# Designing a minibinder against Paenibacillus cytochrome c

Target, cytochrome c from Paenibacillus: MTGIVLIIAAVLTGCGSSTPLDGPEDVMRIYRTSCLSCHGTELQGRVGEQTNLQQVGNRLSEEDIRTRIEQGGDIMPDFKSKLKPEEIEALAAWLADKH

Starting binder: SFEEKRAVVEENMRNFLYSADKLLRMRRRERRRRGEETEEASEKDEEEVERQYEEVQEDLFEELGATRRERRVFRALMRRMFEEMLRRTRRRRQ

In silico complex, binder last:
Amino acid sequence: MTGIVLIIAAVLTGCGSSTPLDGPEDVMRIYRTSCLSCHGTELQGRVGEQTNLQQVGNRLSEEDIRTRIEQGGDIMPDFKSKLKPEEIEALAAWLADKH
Amino acid sequence: SFEEKRAVVEENMRNFLYSADKLLRMRRRERRRRGEETEEASEKDEEEVERQYEEVQEDLFEELGATRRERRVFRALMRRMFEEMLRRTRRRRQ
Repeated sequence: MTGIVLIIAAVLTGCGSSTPLDGPEDVMRIYRTSCLSCHGTELQGRVGEQTNLQQVGNRLSEEDIRTRIEQGGDIMPDFKSKLKPEEIEALAAWLADKH
Repeated sequence: SFEEKRAVVEENMRNFLYSADKLLRMRRRERRRRGEETEEASEKDEEEVERQYEEVQEDLFEELGATRRERRVFRALMRRMFEEMLRRTRRRRQ
């Protein structure tokens, strides 16, 4: 029974895994160098409400996110020539899981 | 290296300022359509963009591990970039 209590405490230390930038390191590097200025370290958005990526997976499909990164739109620049297709796909997959 | 950090700064700030200019124009256009555009409303939007621009600078310096000397150089660069965007967007208020 005491071991169960210690497991519960260890689960609480896992709260650090709730940080917004919780994807694969190679994806996080791309986010920091290409996306962070407009979308923020917490995905909160810095250039109007349309740059908020929190819960974006509830609003857009992975394919919609991929297309937006490739082509840009509204106030967002396109990244088709700046990022490789596999990098864009990885970003989109990571963002699609934001609920 | 300093050159690598500078490239990241310039690219991030170029992207931010591209989007900020479009946001300011979009909001002016919408206010004008509603008959609500004033110089004060435009200045309020510009001040908020500037506040966000300054906050992202600090985030970016932290992510890059920029030294105090590097930050001084980068802040000067970023100020010049911001002022140029602001001049450009104000000319297009018409």

All structures and binding outcomes here come from computation, and none has been measured.

## 1. Candidate E54G

E54G, in the binder's helix 2, is predicted to be harmless but no improvement. Neither glutamate nor glycine holds a lasting contact with the target, which probably explains the indifference. The starting design remains the running best.

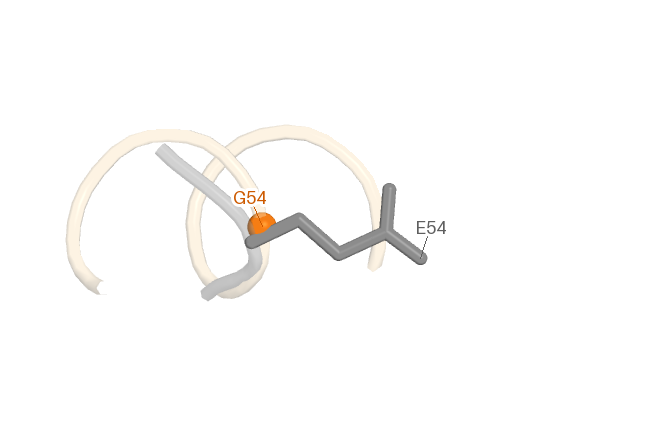
Binder substitution E54G, with the old side chain gray and the new orange; target residues, blue in the close-ups, are too distant to appear here. Each close-up shows one of several predicted models, with close polar atoms joined by dashes; some don't hold up in repeat predictions, and the text doesn't count them.

## 2. Candidate N15A

N15A, in helix 1, is computed to be unfavorable and is dropped. The asparagine lightly touches the target's S34, S37, C38, P77, F79 and K82, whereas alanine grazes only C38 and P77. A methyl group may be too small to fill this space.

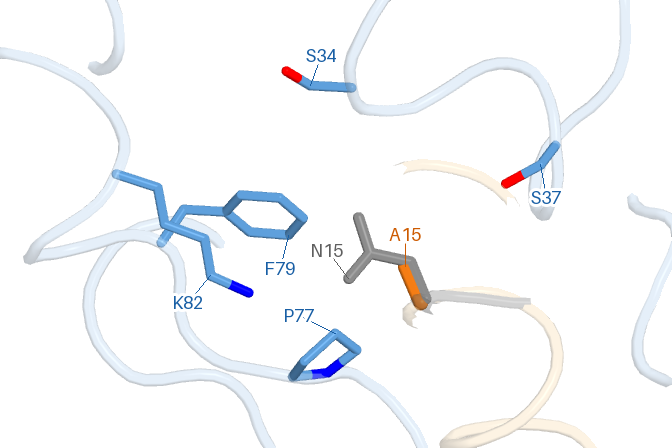
Binder substitution N15A near target S34, S37, P77, F79 and K82.

## 3. Candidate Q52E with D59Q

This helix 2 pair underperforms in silico and is discarded. Binder position 52 trades its hydrogen bond to target R46 for a salt bridge. Position 59 makes the opposite trade and shifts its packing from target T41 to L36. The placement of the negative charge may matter, although neither substitution is tested alone.

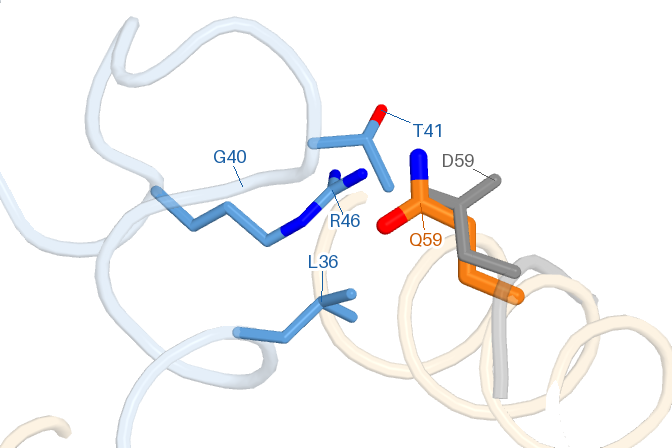
Binder substitution D59Q near target L36, G40, T41 and R46.

## 4. Candidate E11R

The helix 1 charge reversal E11R is predicted to be tolerated, without displacing the running best. Glutamate only brushes target K82, and arginine finds no stable partner, so there seems to be little to lose.

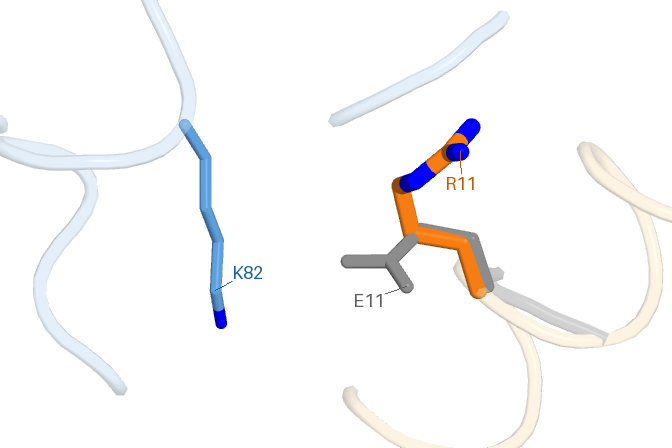
Binder substitution E11R near target K82.

## 5. Candidate M26K with E63Q

Together, M26K and E63Q are computed to be favorable. In helix 1, a methionine that just grazes target Q50 becomes a lysine that forms a salt bridge with D74, in a target loop. In helix 2, Q63 still packs against target R32 but gives up the glutamate's salt bridge. The new charge pair is a plausible source of the gain, though the effects are not separated. Both substitutions enter the running best.

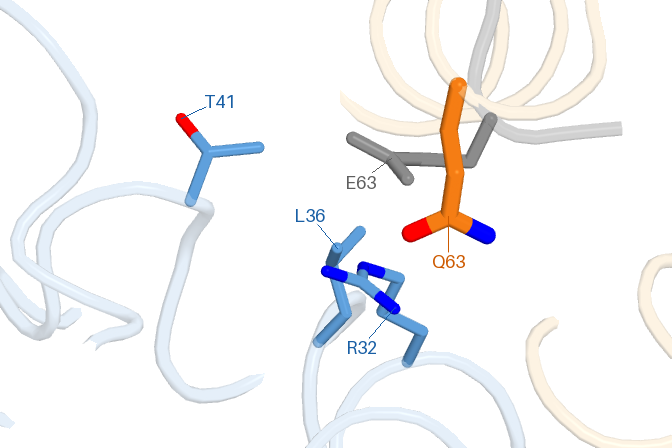
Binder substitution E63Q near target R32, L36 and T41.

## 6. Candidate K22R

K22R, in helix 1, makes no appreciable difference in silico and is not adopted. Arginine rests against target I75 just as lysine does. Each offers a flexible hydrocarbon stem with a positive tip, so they may be interchangeable here.

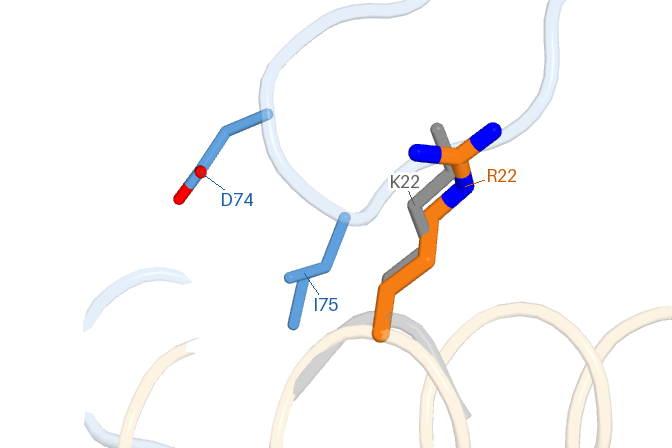
Binder substitution K22R near target D74 and I75.

## 7. Candidate Y18M

Y18M is predicted to be damaging, so tyrosine stays. Its ring extends from helix 1 to pack against target P77, while methionine keeps no steady contact. Binder N12 also loses a hydrogen bond to the backbone of target S37, although binder E11 gains a salt bridge with K82. Aromatic rings stack well on proline, which may be what methionine lacks.

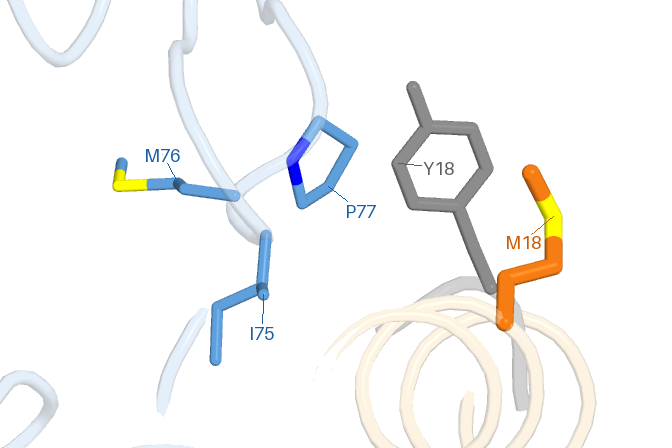
Binder substitution Y18M near target I75, M76 and P77.

## 8. Candidate E11K

The computed effect of E11K is neutral, and the running best stands. In that design, binder E11 leans on target T33; lysine only skims T33 and S34. As with arginine, the result suggests that a negative charge is dispensable here.

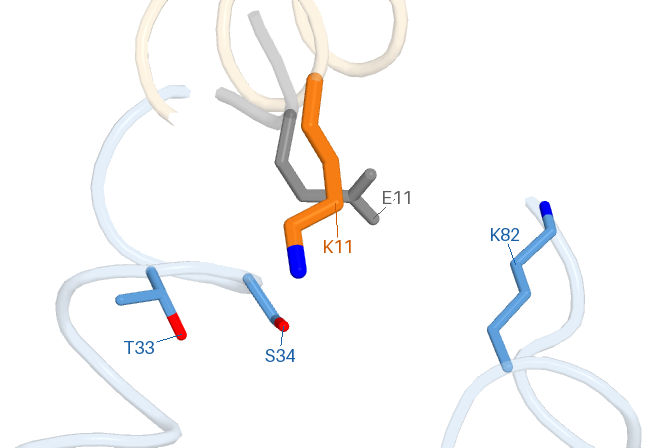
Binder substitution E11K near target T33, S34 and K82.

## 9. Candidate Y18V with S19M

These helix 1 substitutions are predicted to be harmful and are set aside. Valine still meets target P77. Methionine keeps the serine's packing against target V47 and I75 and adds C38, but loses the hydrogen bond to the I75 backbone. Binder F16 also leaves V47, and Q52 and E55 lose contacts with target R46, despite gains elsewhere. Extra bulk at position 19 may unsettle the fit, but the missing ring could also be responsible.

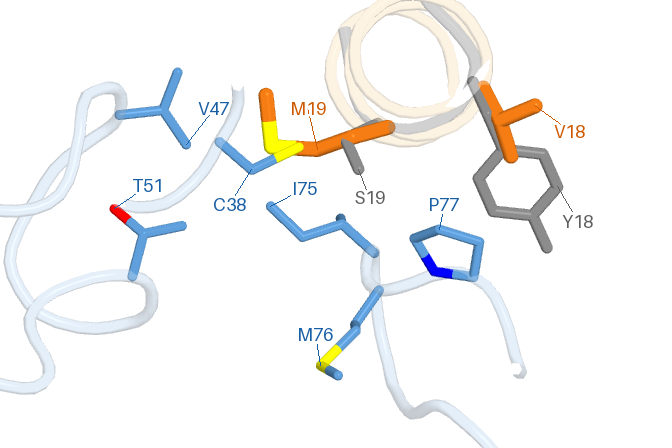
Binder substitutions S19M and Y18V near target C38, V47, I75, M76 and P77.

## 10. Candidate N15L with Q63E

N15L with Q63E performs on a par with the running best in silico, and neither is retained. Binder N15, now hydrogen-bonded to the backbone of target S34, gives way to a leucine that packs against S34, P77 and F79. Hydrophobic contact may compensate for the lost bond in a way that alanine's small side chain cannot. Binder E63 restores the salt bridge to target R32, with no net benefit in this pairing.

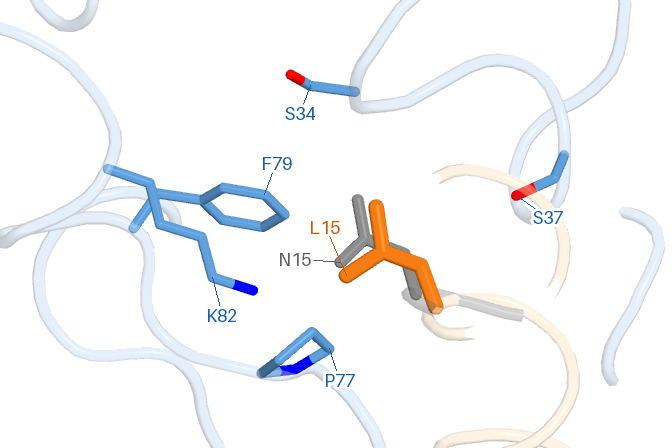
Binder substitution N15L near target S34, S37, P77, F79 and K82.

## 11. Candidate K22L

K22L is computed to be unfavorable, and lysine is kept. Both side chains pack against target I75, so the contacts do not explain the decline. Since arginine is tolerated, a long, positive side chain may suit the neighborhood of the target's acidic D74.

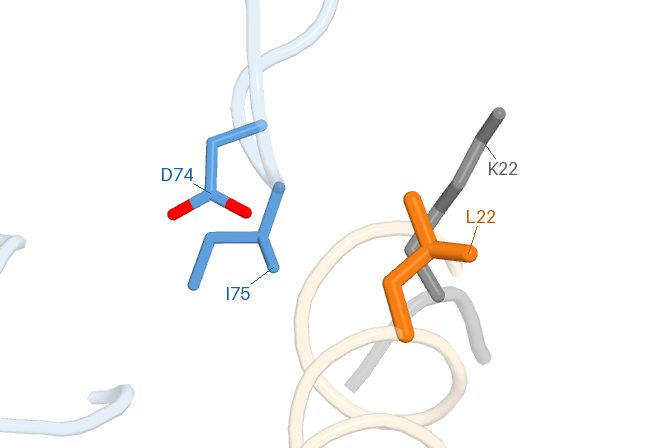
Binder substitution K22L near target D74 and I75.

## 12. Candidate E11W with N15D

This helix 1 pair underperforms in silico and goes no further. Tryptophan gives up the packing on target T33 and merely brushes S34 and K82. Aspartate gains a salt bridge to K82 but cannot donate the asparagine's hydrogen bond to the S34 backbone. Binder N12 also loses hydrogen bonds with target S37, and binder D59 leaves T41. These losses may outweigh the new charge pair.

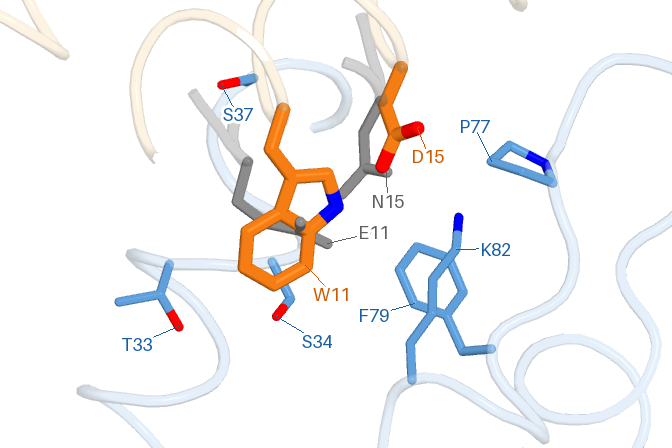
Binder substitutions N15D and E11W near target T33, S34, S37, P77, F79 and K82.

## 13. Candidate E55L

E55L, in helix 2, is predicted to be advantageous and joins the running best. Nonpolar packing against target R46 replaces a salt bridge to it, and binder Q63 gains contact with target T41. Binder D59 already pairs with the charge of R46, so covering the arginine's hydrocarbon stem may be more useful than supplying another acid.

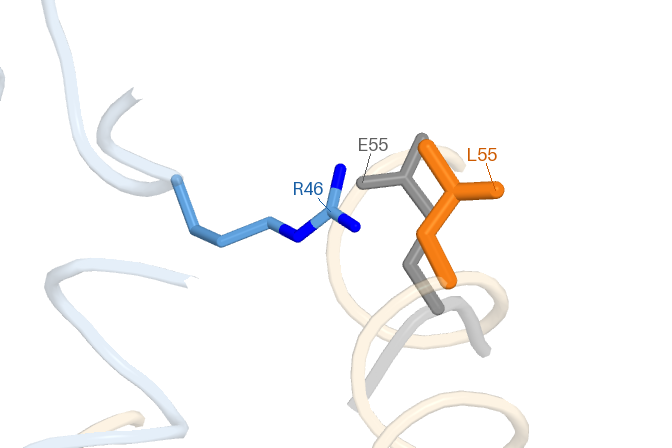
Binder substitution E55L beside target R46.

## 14. Candidate R27F

R27F, in helix 1, is predicted to be harmless, though it offers no gain and is left out. Arginine just reaches target G48, and phenylalanine makes no lasting contact. The position appears peripheral, giving an aromatic ring nothing to cover.

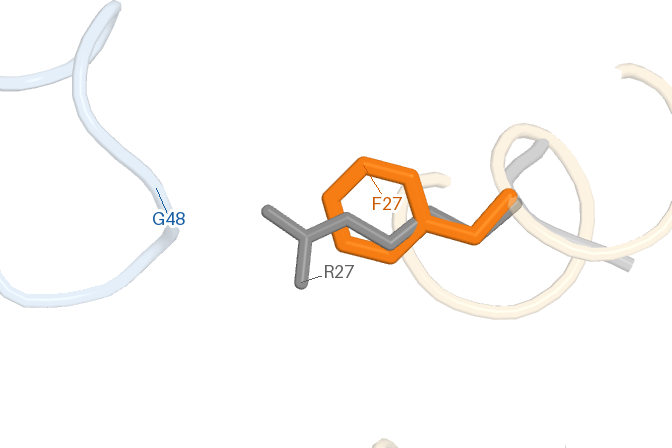
Binder substitution R27F near target G48.

## 15. Candidate V8H

With V8H, early in helix 1, the computed outcome is essentially unchanged, so valine stays. Histidine turns glancing contact with target R32 and T33 into packing and hydrogen-bonds to the R32 backbone. Binder Q63 meanwhile loses target T41, which may offset the added contacts.

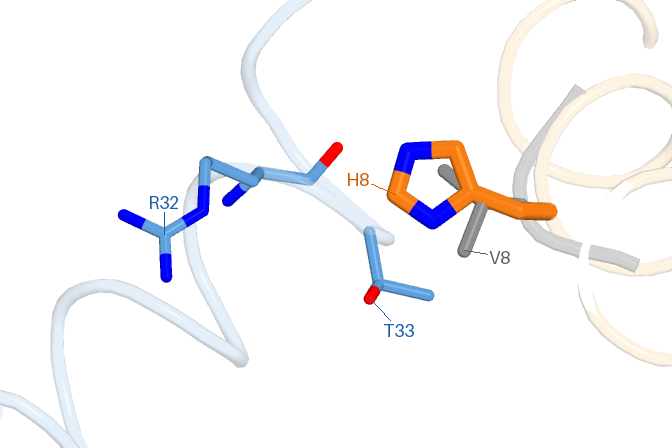
Binder substitution V8H near target R32 and T33.

## 16. Candidate L23V with K26N

Shortening these helix 1 side chains is predicted to be harmful, and the running best is unchanged. Binder L23 packs against target V47, whereas valine meets I75 instead. Asparagine still reaches target D74, but with a hydrogen bond in place of the salt bridge. Either the shifted packing or the lost charge could account for the result.

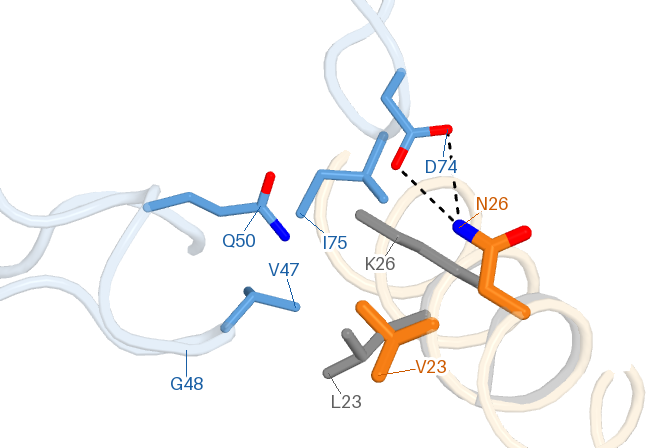
Binder substitutions L23V and K26N near target V47, G48, Q50, D74 and I75.

## 17. Candidate K22Y with L60M

K22Y with L60M is computed to be strongly unfavorable and is rejected. Tyrosine packs against target D74 as well as I75, but removes a positive charge. In helix 2, methionine loses the leucine's faint contact with target L36. Binder N12 and N15 also lose hydrogen bonds to the target backbone at R32, S37 and S34. Disruption of this network may explain the large decline, which cannot be assigned to either substitution alone.

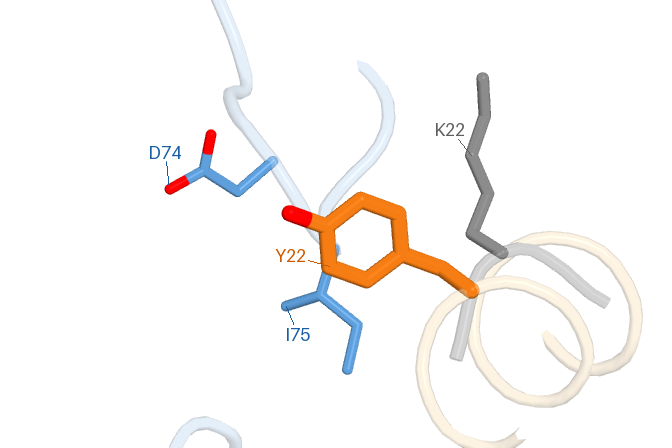
Binder substitution K22Y near target D74 and I75.

## What this target wants from a binder

The best design overall carries M26K, E55L and E63Q. It outperforms the starting binder in silico, and its interface is predicted with confidence.

Final binder: SFEEKRAVVEENMRNFLYSADKLLRKRRRERRRRGEETEEASEKDEEEVERQYELVQEDLFEQLGATRRERRVFRALMRRMFEEMLRRTRRRRQ

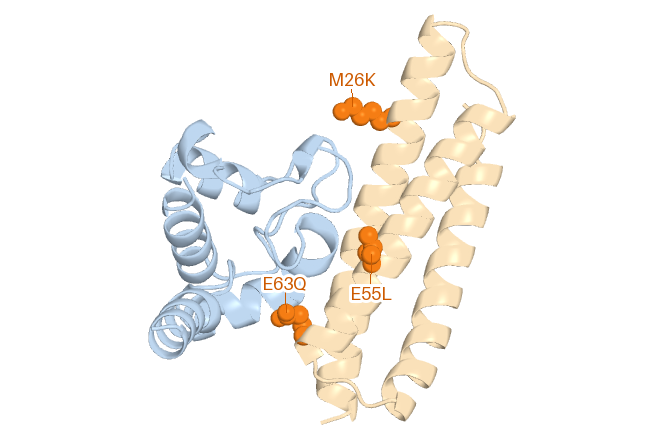
The final complex, with the target pale blue, the binder pale orange and the side chains that differ from the start as orange spheres.

In binder helix 1, the predictions favor keeping the hydrogen bonds from N12 to the target's R32–S37 helix and from S19 to the I75 backbone. Position 15 appears to need more bulk than alanine, supplied by asparagine or possibly leucine. Hydrophobic F16 and L23 cover target V47, and aromatic Y18 covers P77. Near target D74 and I75, the favored designs have long, positive side chains: lysine or arginine at 22 and lysine at 26.

In helix 2, the predictions favor surrounding target R46 with packing from Q52, L55 and V56 and a salt bridge from D59. Q63 lies against target R32, L36 and T41, and does not seem to need a charge.

Binder positions 8, 11, 27 and 54 tolerate the single substitutions tried, without benefit. The predictions argue against alanine at 15, methionine at 18 and leucine at 22, and against changes that disturb the N12 hydrogen bonds, even when a new salt bridge appears elsewhere.